# Fitting a minibinder to an EFG/EF2 domain protein

A methionine in a surface loop marks this site, which also takes in nonpolar and charged side chains from the target's helices and strands. The target is a translation elongation factor EFG/EF2 domain-containing protein from Burkholderiales, and the binder is a 63-residue minibinder.

Target sequence: MMKSVLCLPVRGVGRIVRQSGGLHRYGQVVLIVESAPAELSFSWEVTARQIPELFKDAVYRGVSRSFEPGAMFGSYVSDGLRVRIIDGSYHEQDSNEGSFEIAATLALKDALYMED

Starting binder: HIEAKGDKKAAKKAAKEALKAIKKGETITLTVEIEKKGFSMNLQFSKDDEYYVENLIELIDYL

At the start, the binder's third strand forms backbone hydrogen bonds with the target loop carrying Gly70 and that methionine, Met72. The binder's second helix lies against target residues including Arg18, Arg25, Arg65, Ile102 and Leu106.

Every structure here, and every verdict on whether binding rises, falls or holds, is computed rather than measured. Each candidate is built from the working design, the best so far, and compared with it. Its substitutions carry forward only if it does better.

## 1. G38S and N42L

What happens when the binder takes G38S in a loop and N42L in its third strand?

Result: The modelled interface deteriorates. Ser38 rests against target Tyr113, which glycine only grazed, and Leu42 keeps the backbone bond to target Gly70. However, binder Lys37 loses its backbone hydrogen bond to target Lys109, and binder Glu58 its salt bridge to target Arg18. The loop may need glycine's flexibility.

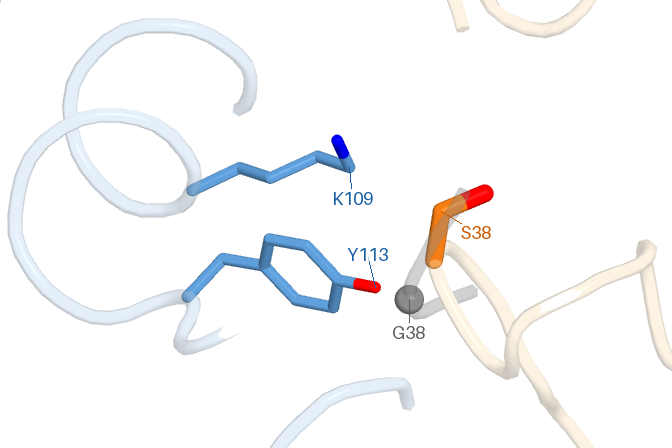
G38S beside target Lys109 and Tyr113, with the old side chain gray, the new one orange and target residues blue. In every panel, a dashed line is a polar contact in that particular model; the discussion ignores those that don't recur across predictions.

## 2. K36I and F39Q

How does the binder fare with K36I in that loop and F39Q in the strand?

Result: The modelled interface deteriorates sharply, and the candidate cannot be placed reliably. Binder Lys36 hardly reached the target, whereas Phe39 lay against target Met72. Trading that nonpolar ring for a polar amide is the likelier cause.

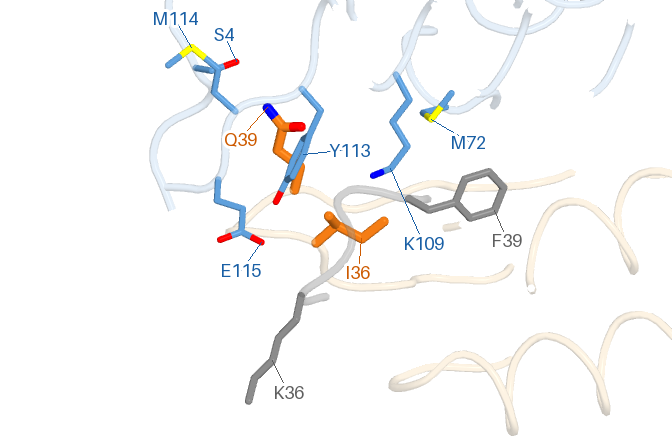
F39Q and K36I, laid onto the earlier design's pose, near target Met72, Tyr113 and Glu115.

## 3. N42H and L43K

What do two neighboring strand substitutions, N42H and L43K, bring?

Result: The modelled interface improves greatly, and both enter the working design. His42 retains the backbone bond to target Gly70. Lys43 touches Gly70 as leucine did, but adds a salt bridge to target Glu68 and a hydrogen bond to the backbone of target Pro69. These additions plausibly outweigh the loss of binder Glu58's bridge to target Arg18, though histidine may contribute too.

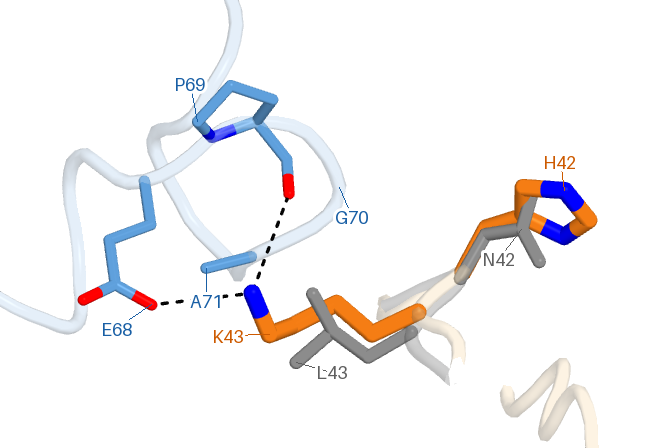
L43K and N42H alongside target Glu68, Pro69, Gly70 and Ala71.

## 4. Y52W and N55L

Turning to the second helix, what should we expect from Y52W and N55L?

Result: This pair improves the modelled interface and is carried forward. Trp52 leans on target Arg65, as tyrosine did. Leu55 exchanges asparagine's hydrogen bond to target Glu101 for packing against target Gly98, Glu101 and Ile102, a patch that appears to suit a nonpolar side chain. Binder Glu58 regains target Arg18, while binder Leu59 leaves target Ile102.

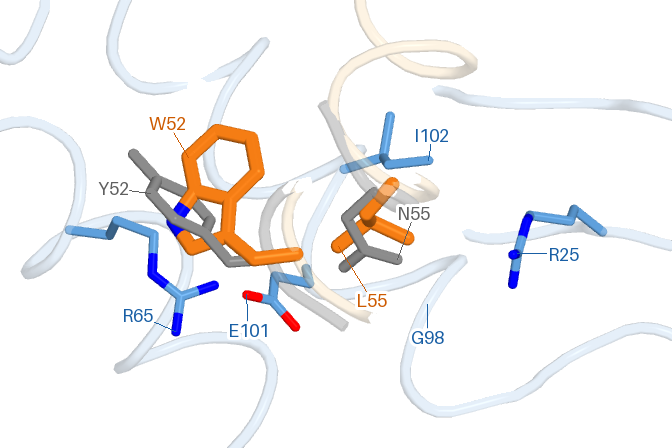
N55L and Y52W with target Arg65, Gly98, Glu101 and Ile102.

## 5. K36D and W52Y

What if K36D reverses a loop charge while W52Y restores tyrosine?

Result: The modelled interface deteriorates. Asp36, like the lysine, only brushes target Tyr113. Tyr52 stays against target Arg65 and even adds a hydrogen bond to it, so the contacts do not explain the decline.

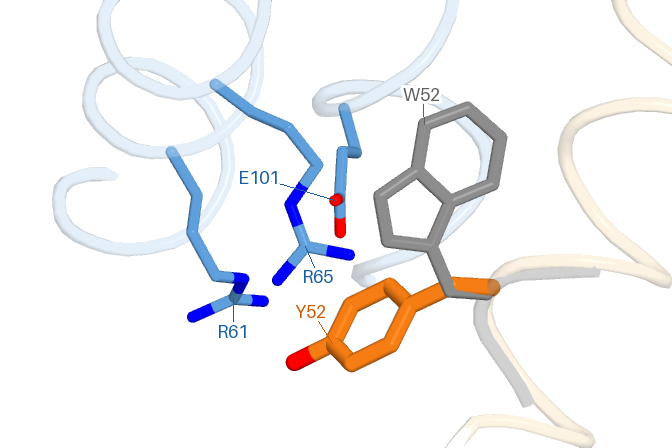
W52Y near target Arg61, Arg65 and Glu101.

## 6. K43R and W52Y

And what if W52Y comes with K43R instead?

Result: The modelled interface holds about steady, so the working design stays. Arg43 preserves the salt bridge to target Glu68 and lies along target Glu68, Gly70 and Ala71. Tyr52 still meets target Arg65, and binder Leu55 slips off target Gly98. Either positive side chain seems acceptable at position 43, although the two substitutions could offset each other.

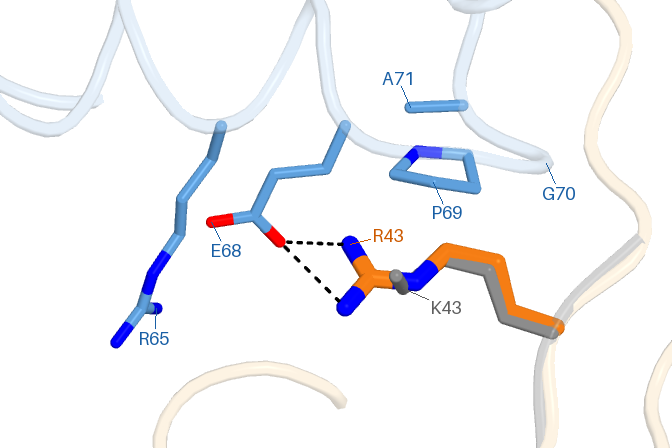
K43R with target Glu68, Gly70 and Ala71.

## 7. G38M and F39V

How does the junction of loop and strand respond to G38M and F39V?

Result: There is a large deterioration in the modelled interface. Met38 settles on target Tyr113, and Val39 keeps contact with target Met72 while adding Lys109. Yet binder Lys37 loses its backbone bond to target Lys109, as in the first candidate, again suggesting that glycine permits a useful loop shape.

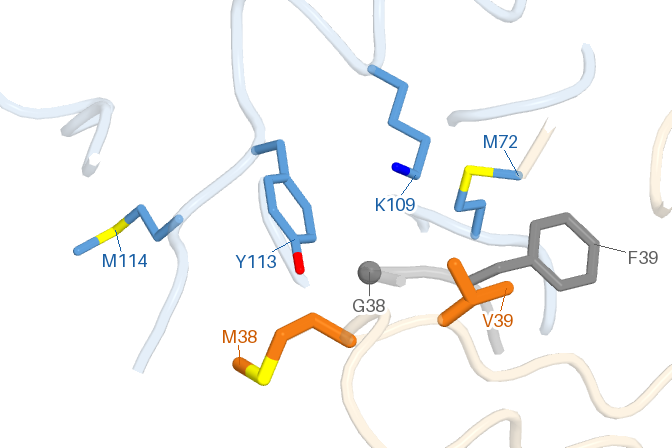
G38M and F39V beside target Met72, Lys109 and Tyr113.

## 8. H42S and L63F

What follows from H42S in the strand and L63F at the binder's end?

Result: The modelled interface deteriorates. Ser42 maintains the backbone bond to target Gly70. Where leucine met only target Lys109, Phe63 also reaches Met72 and Leu106, but binder Phe39 loses its contact with that methionine. The two rings may compete for it.

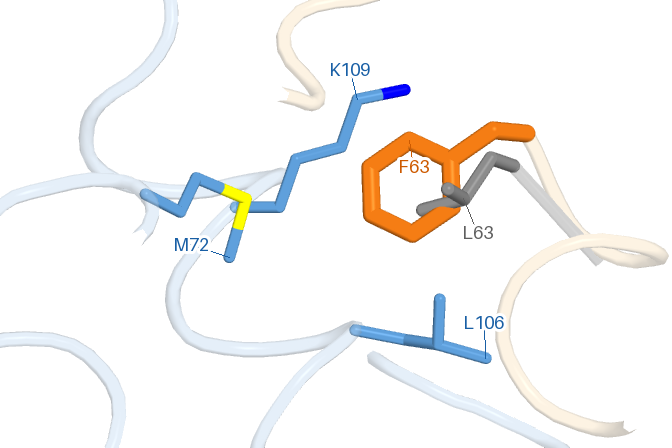
L63F among target Met72, Leu106 and Lys109.

## 9. T31S and W52E

What about T31S in the second strand, with W52E putting an acid on the helix?

Result: The modelled interface improves, and the working design takes both. Position 31 makes no lasting target contact before or after. Glu52 lies against target Arg65, as tryptophan did, and adds a salt bridge to it. That pairing is the likely benefit, despite the nearby negative charge of target Glu68 and binder Leu55's departure from target Gly98.

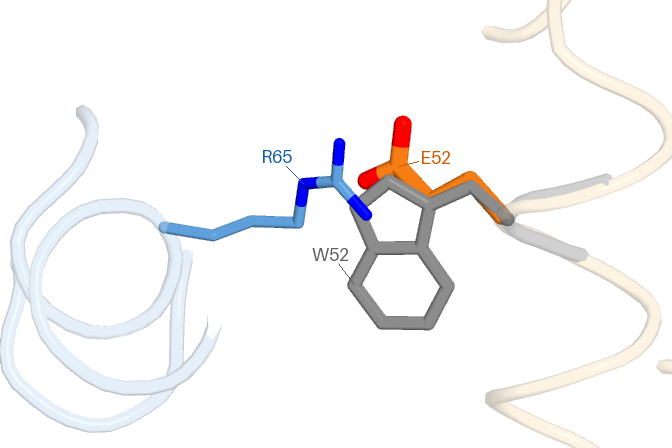
W52E beside target Arg65.

## 10. K37H and K43W

What happens when two binder lysines are exchanged through K37H and K43W?

Result: The modelled interface deteriorates severely. His37 preserves the backbone bond to target Lys109. Trp43 rests on target Arg65, giving up lysine's contact with target Gly70 and salt bridge to Glu68, and binder Glu52 stops packing against that arginine. The missing positive charge at position 43 probably matters most.

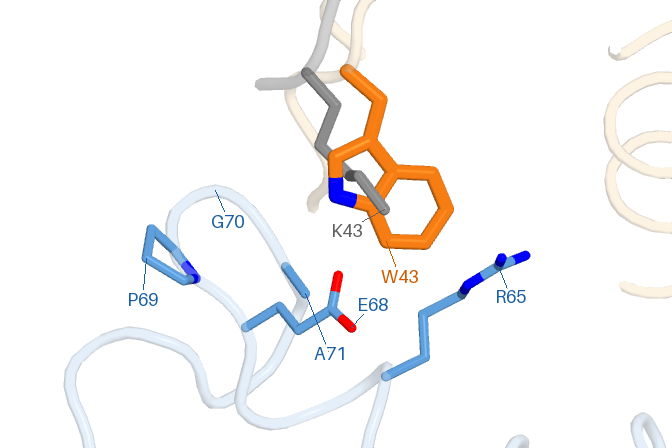
K43W with target Arg65, Glu68 and Gly70.

## 11. H42W and L59P

How do H42W in the strand and L59P in the helix play out?

Result: The modelled interface deteriorates drastically, leaving no dependable binding arrangement. His42 had bonded to target Gly70 through its backbone, and Leu59 had covered target Thr105 and Leu106. Proline cannot donate a helical backbone hydrogen bond, so a distorted helix is a reasonable suspect.

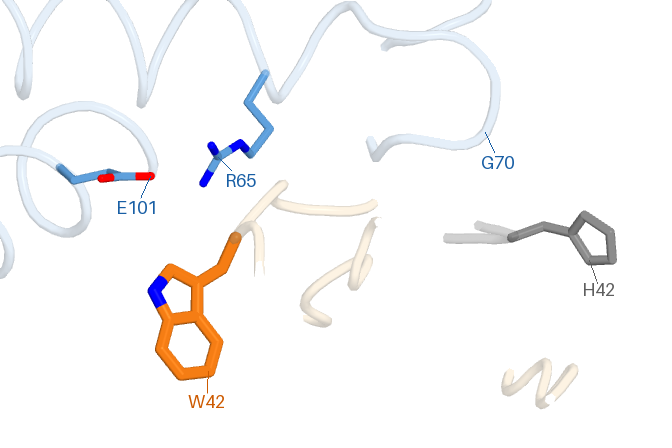
H42W, laid onto the earlier design's pose, near target Arg65, Gly70 and Glu101.

## 12. E58Y and Y62W

What comes of enlarging two helix side chains with E58Y and Y62W?

Result: A steep deterioration of the modelled interface follows, and the binder's placement becomes uncertain. Glu58 had formed salt bridges with target Arg18 and Arg25, which neutral tyrosine cannot do. Tyr62 had packed against target Ile16 and Leu106 and hydrogen-bonded to the backbone of Val17. Either substitution could be responsible.

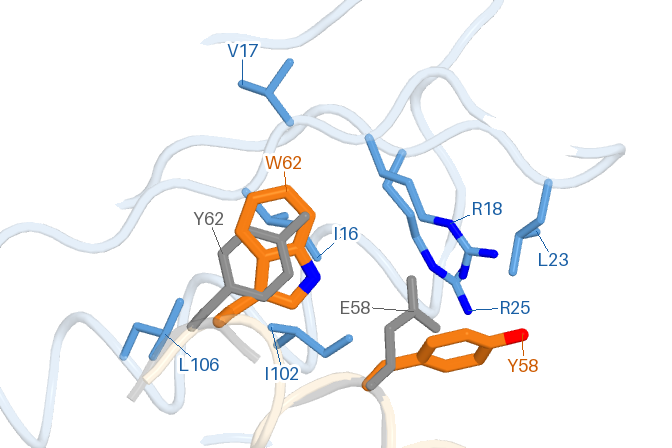
E58Y and Y62W, laid onto the earlier design's pose, with target Ile16, Val17, Arg18 and Arg25.

## 13. E52W and E58Y

Suppose E58Y is paired with E52W: what then?

Result: Again the modelled interface deteriorates greatly, with no trustworthy placement. The binder loses the acids that paired with target Arg65, Arg18 and Arg25. Since an earlier working design accommodated Trp52, suspicion falls mainly on position 58.

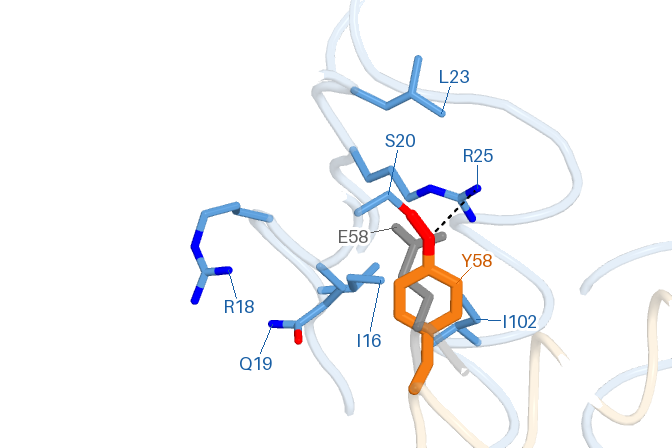
E58Y near target Arg18, Arg25 and Ile102.

## 14. K37M and E58L

What do the nonpolar substitutions K37M and E58L do?

Result: The modelled interface deteriorates heavily. Met37 keeps the backbone bond to target Lys109. Leu58 still touches target Arg25 and Ile102, but glutamate's salt bridges are gone. Packing alone appears unable to replace the charge here.

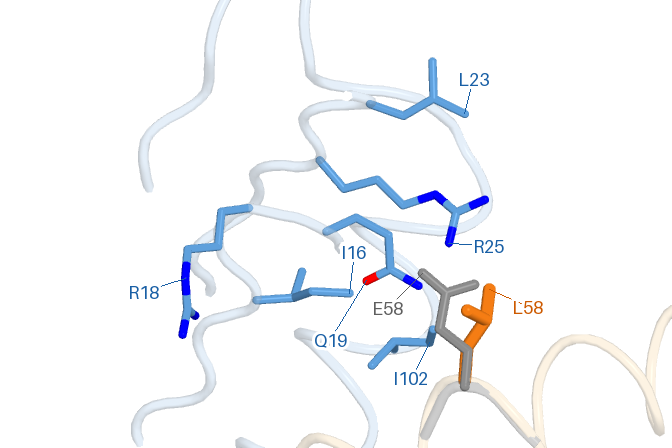
E58L with target Arg18, Arg25 and Ile102.

## 15. E52Y and L55N

Where does a return to two starting residues, E52Y and L55N, lead?

Result: It leads to a large deterioration of the modelled interface. Tyr52 contacts target Arg65 without a salt bridge, and Asn55 only skims target Glu101 and Ile102, where leucine packed. Binder Glu58 and Leu59 pick up target Ile16 and Ile102 respectively, apparently too little to compensate.

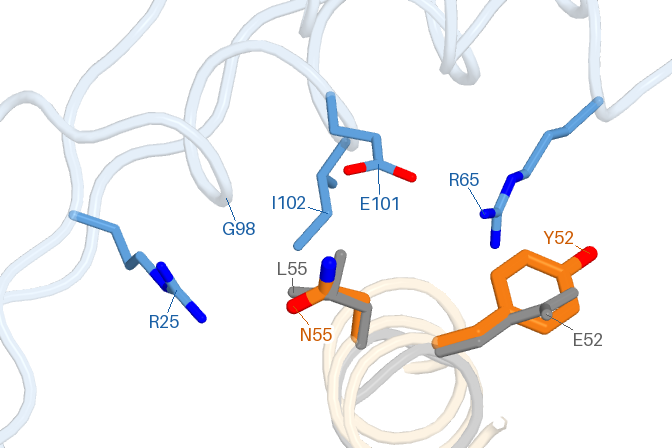
L55N and E52Y beside target Arg65, Glu101 and Ile102.

## 16. H42Q and Y62M

What is the effect of replacing two rings through H42Q and Y62M?

Result: The modelled interface deteriorates. Gln42 holds the backbone bond to target Gly70, though binder Lys43 loses contact with that glycine. Met62 reproduces tyrosine's packing against target Ile16 and Leu106 but lacks its hydrogen bond to the Val17 backbone, which may explain the decline.

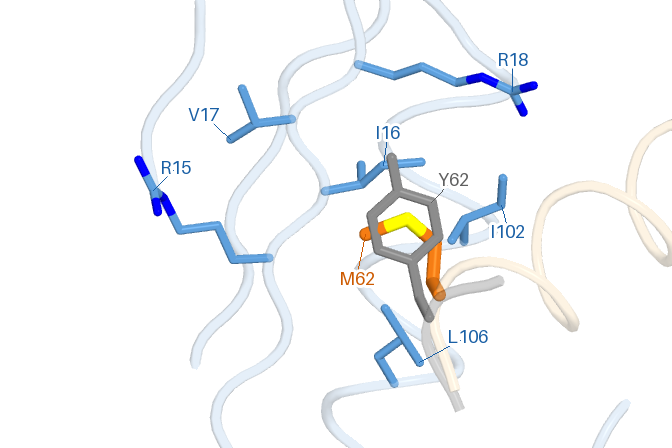
Y62M among target Ile16, Val17 and Leu106.

## 17. F39R and H42Y

How does the third strand take F39R and H42Y?

Result: The modelled interface deteriorates sharply. Arg39 meets target Tyr113 instead of Met72, and backbone bonds vanish between binder Ser40 and target Met72 and between binder Lys37 and target Lys109. Tyr42 keeps its backbone bond to target Gly70 and takes over binder Lys43's packing there. Although binder Leu63 now touches the methionine, Phe39 may be needed to seat the strand.

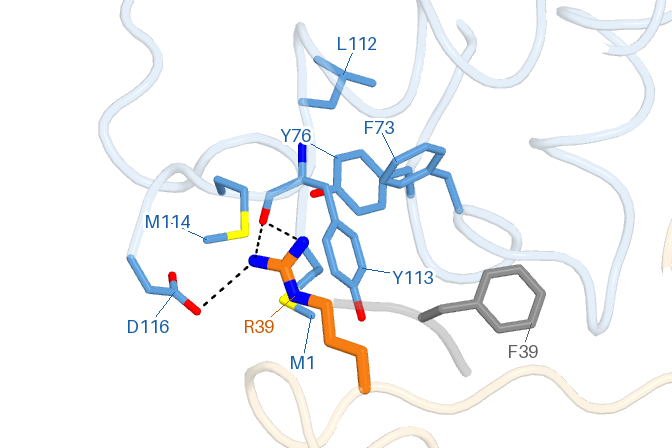
F39R near target Phe73, Tyr113 and Met114, with the old binder laid onto the new pose.

## 18. K43Y and L55K

What if a positive charge moves from strand to helix through K43Y and L55K?

Result: The modelled interface deteriorates severely, and no reliable arrangement emerges. Tyr43 cannot reproduce the salt bridge to target Glu68, and Lys55 puts a charge where leucine lay against target Glu101 and Ile102. Both may contribute.

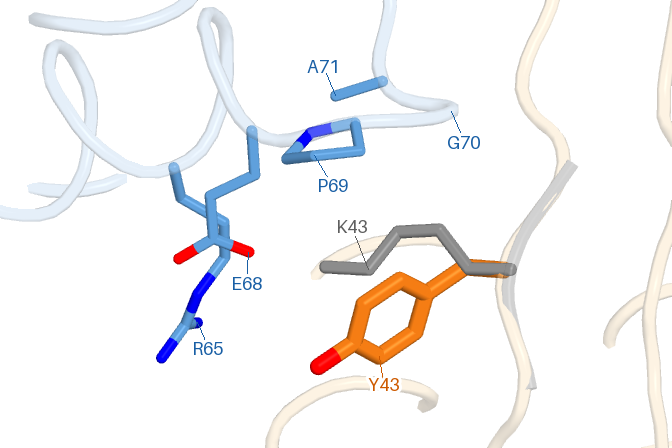
K43Y, laid onto the earlier design's pose, near target Arg65, Glu68 and Gly70.

## What this target wants

The best design is candidate 9, whose predicted binding is far better than the starting binder's. It carries T31S, N42H, L43K, Y52E and N55L.

Final binder: HIEAKGDKKAAKKAAKEALKAIKKGETITLSVEIEKKGFSMHKQFSKDDEYEVELLIELIDYL

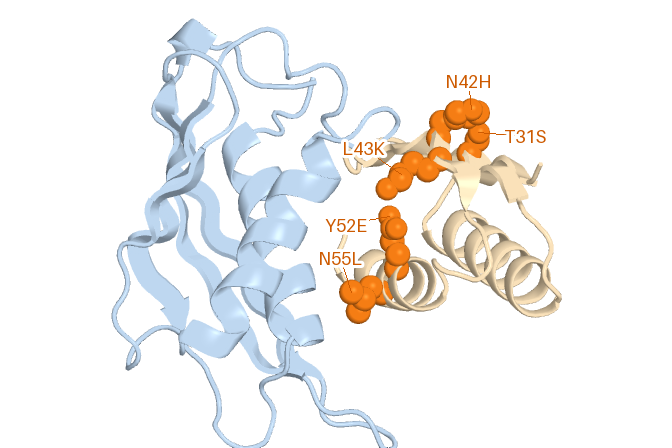
The final complex, with the target pale blue, the binder pale orange and side chains that differ from the start as orange spheres.

The predictions favor a binder strand whose backbone, at positions 40 and 42, bonds to target Met72 and Gly70, with phenylalanine at 39 and glycine just before it. They also favor complementary charges: lysine or perhaps arginine at 43 for target Glu68, glutamate at 52 for target Arg65, and glutamate at 58 for target Arg18 and Arg25. Leucines at 55 and 59 suit the target helix around Ile102 and Leu106, while tyrosine at 62 supplies both packing and a hydrogen bond.

Because the substitutions come in pairs, these preferences remain inferences. The predictions argue against removing the charge at 43 or 58, placing polar side chains at 39 or 55, replacing Gly38, crowding target Met72 with a second ring, or putting proline in the binding helix.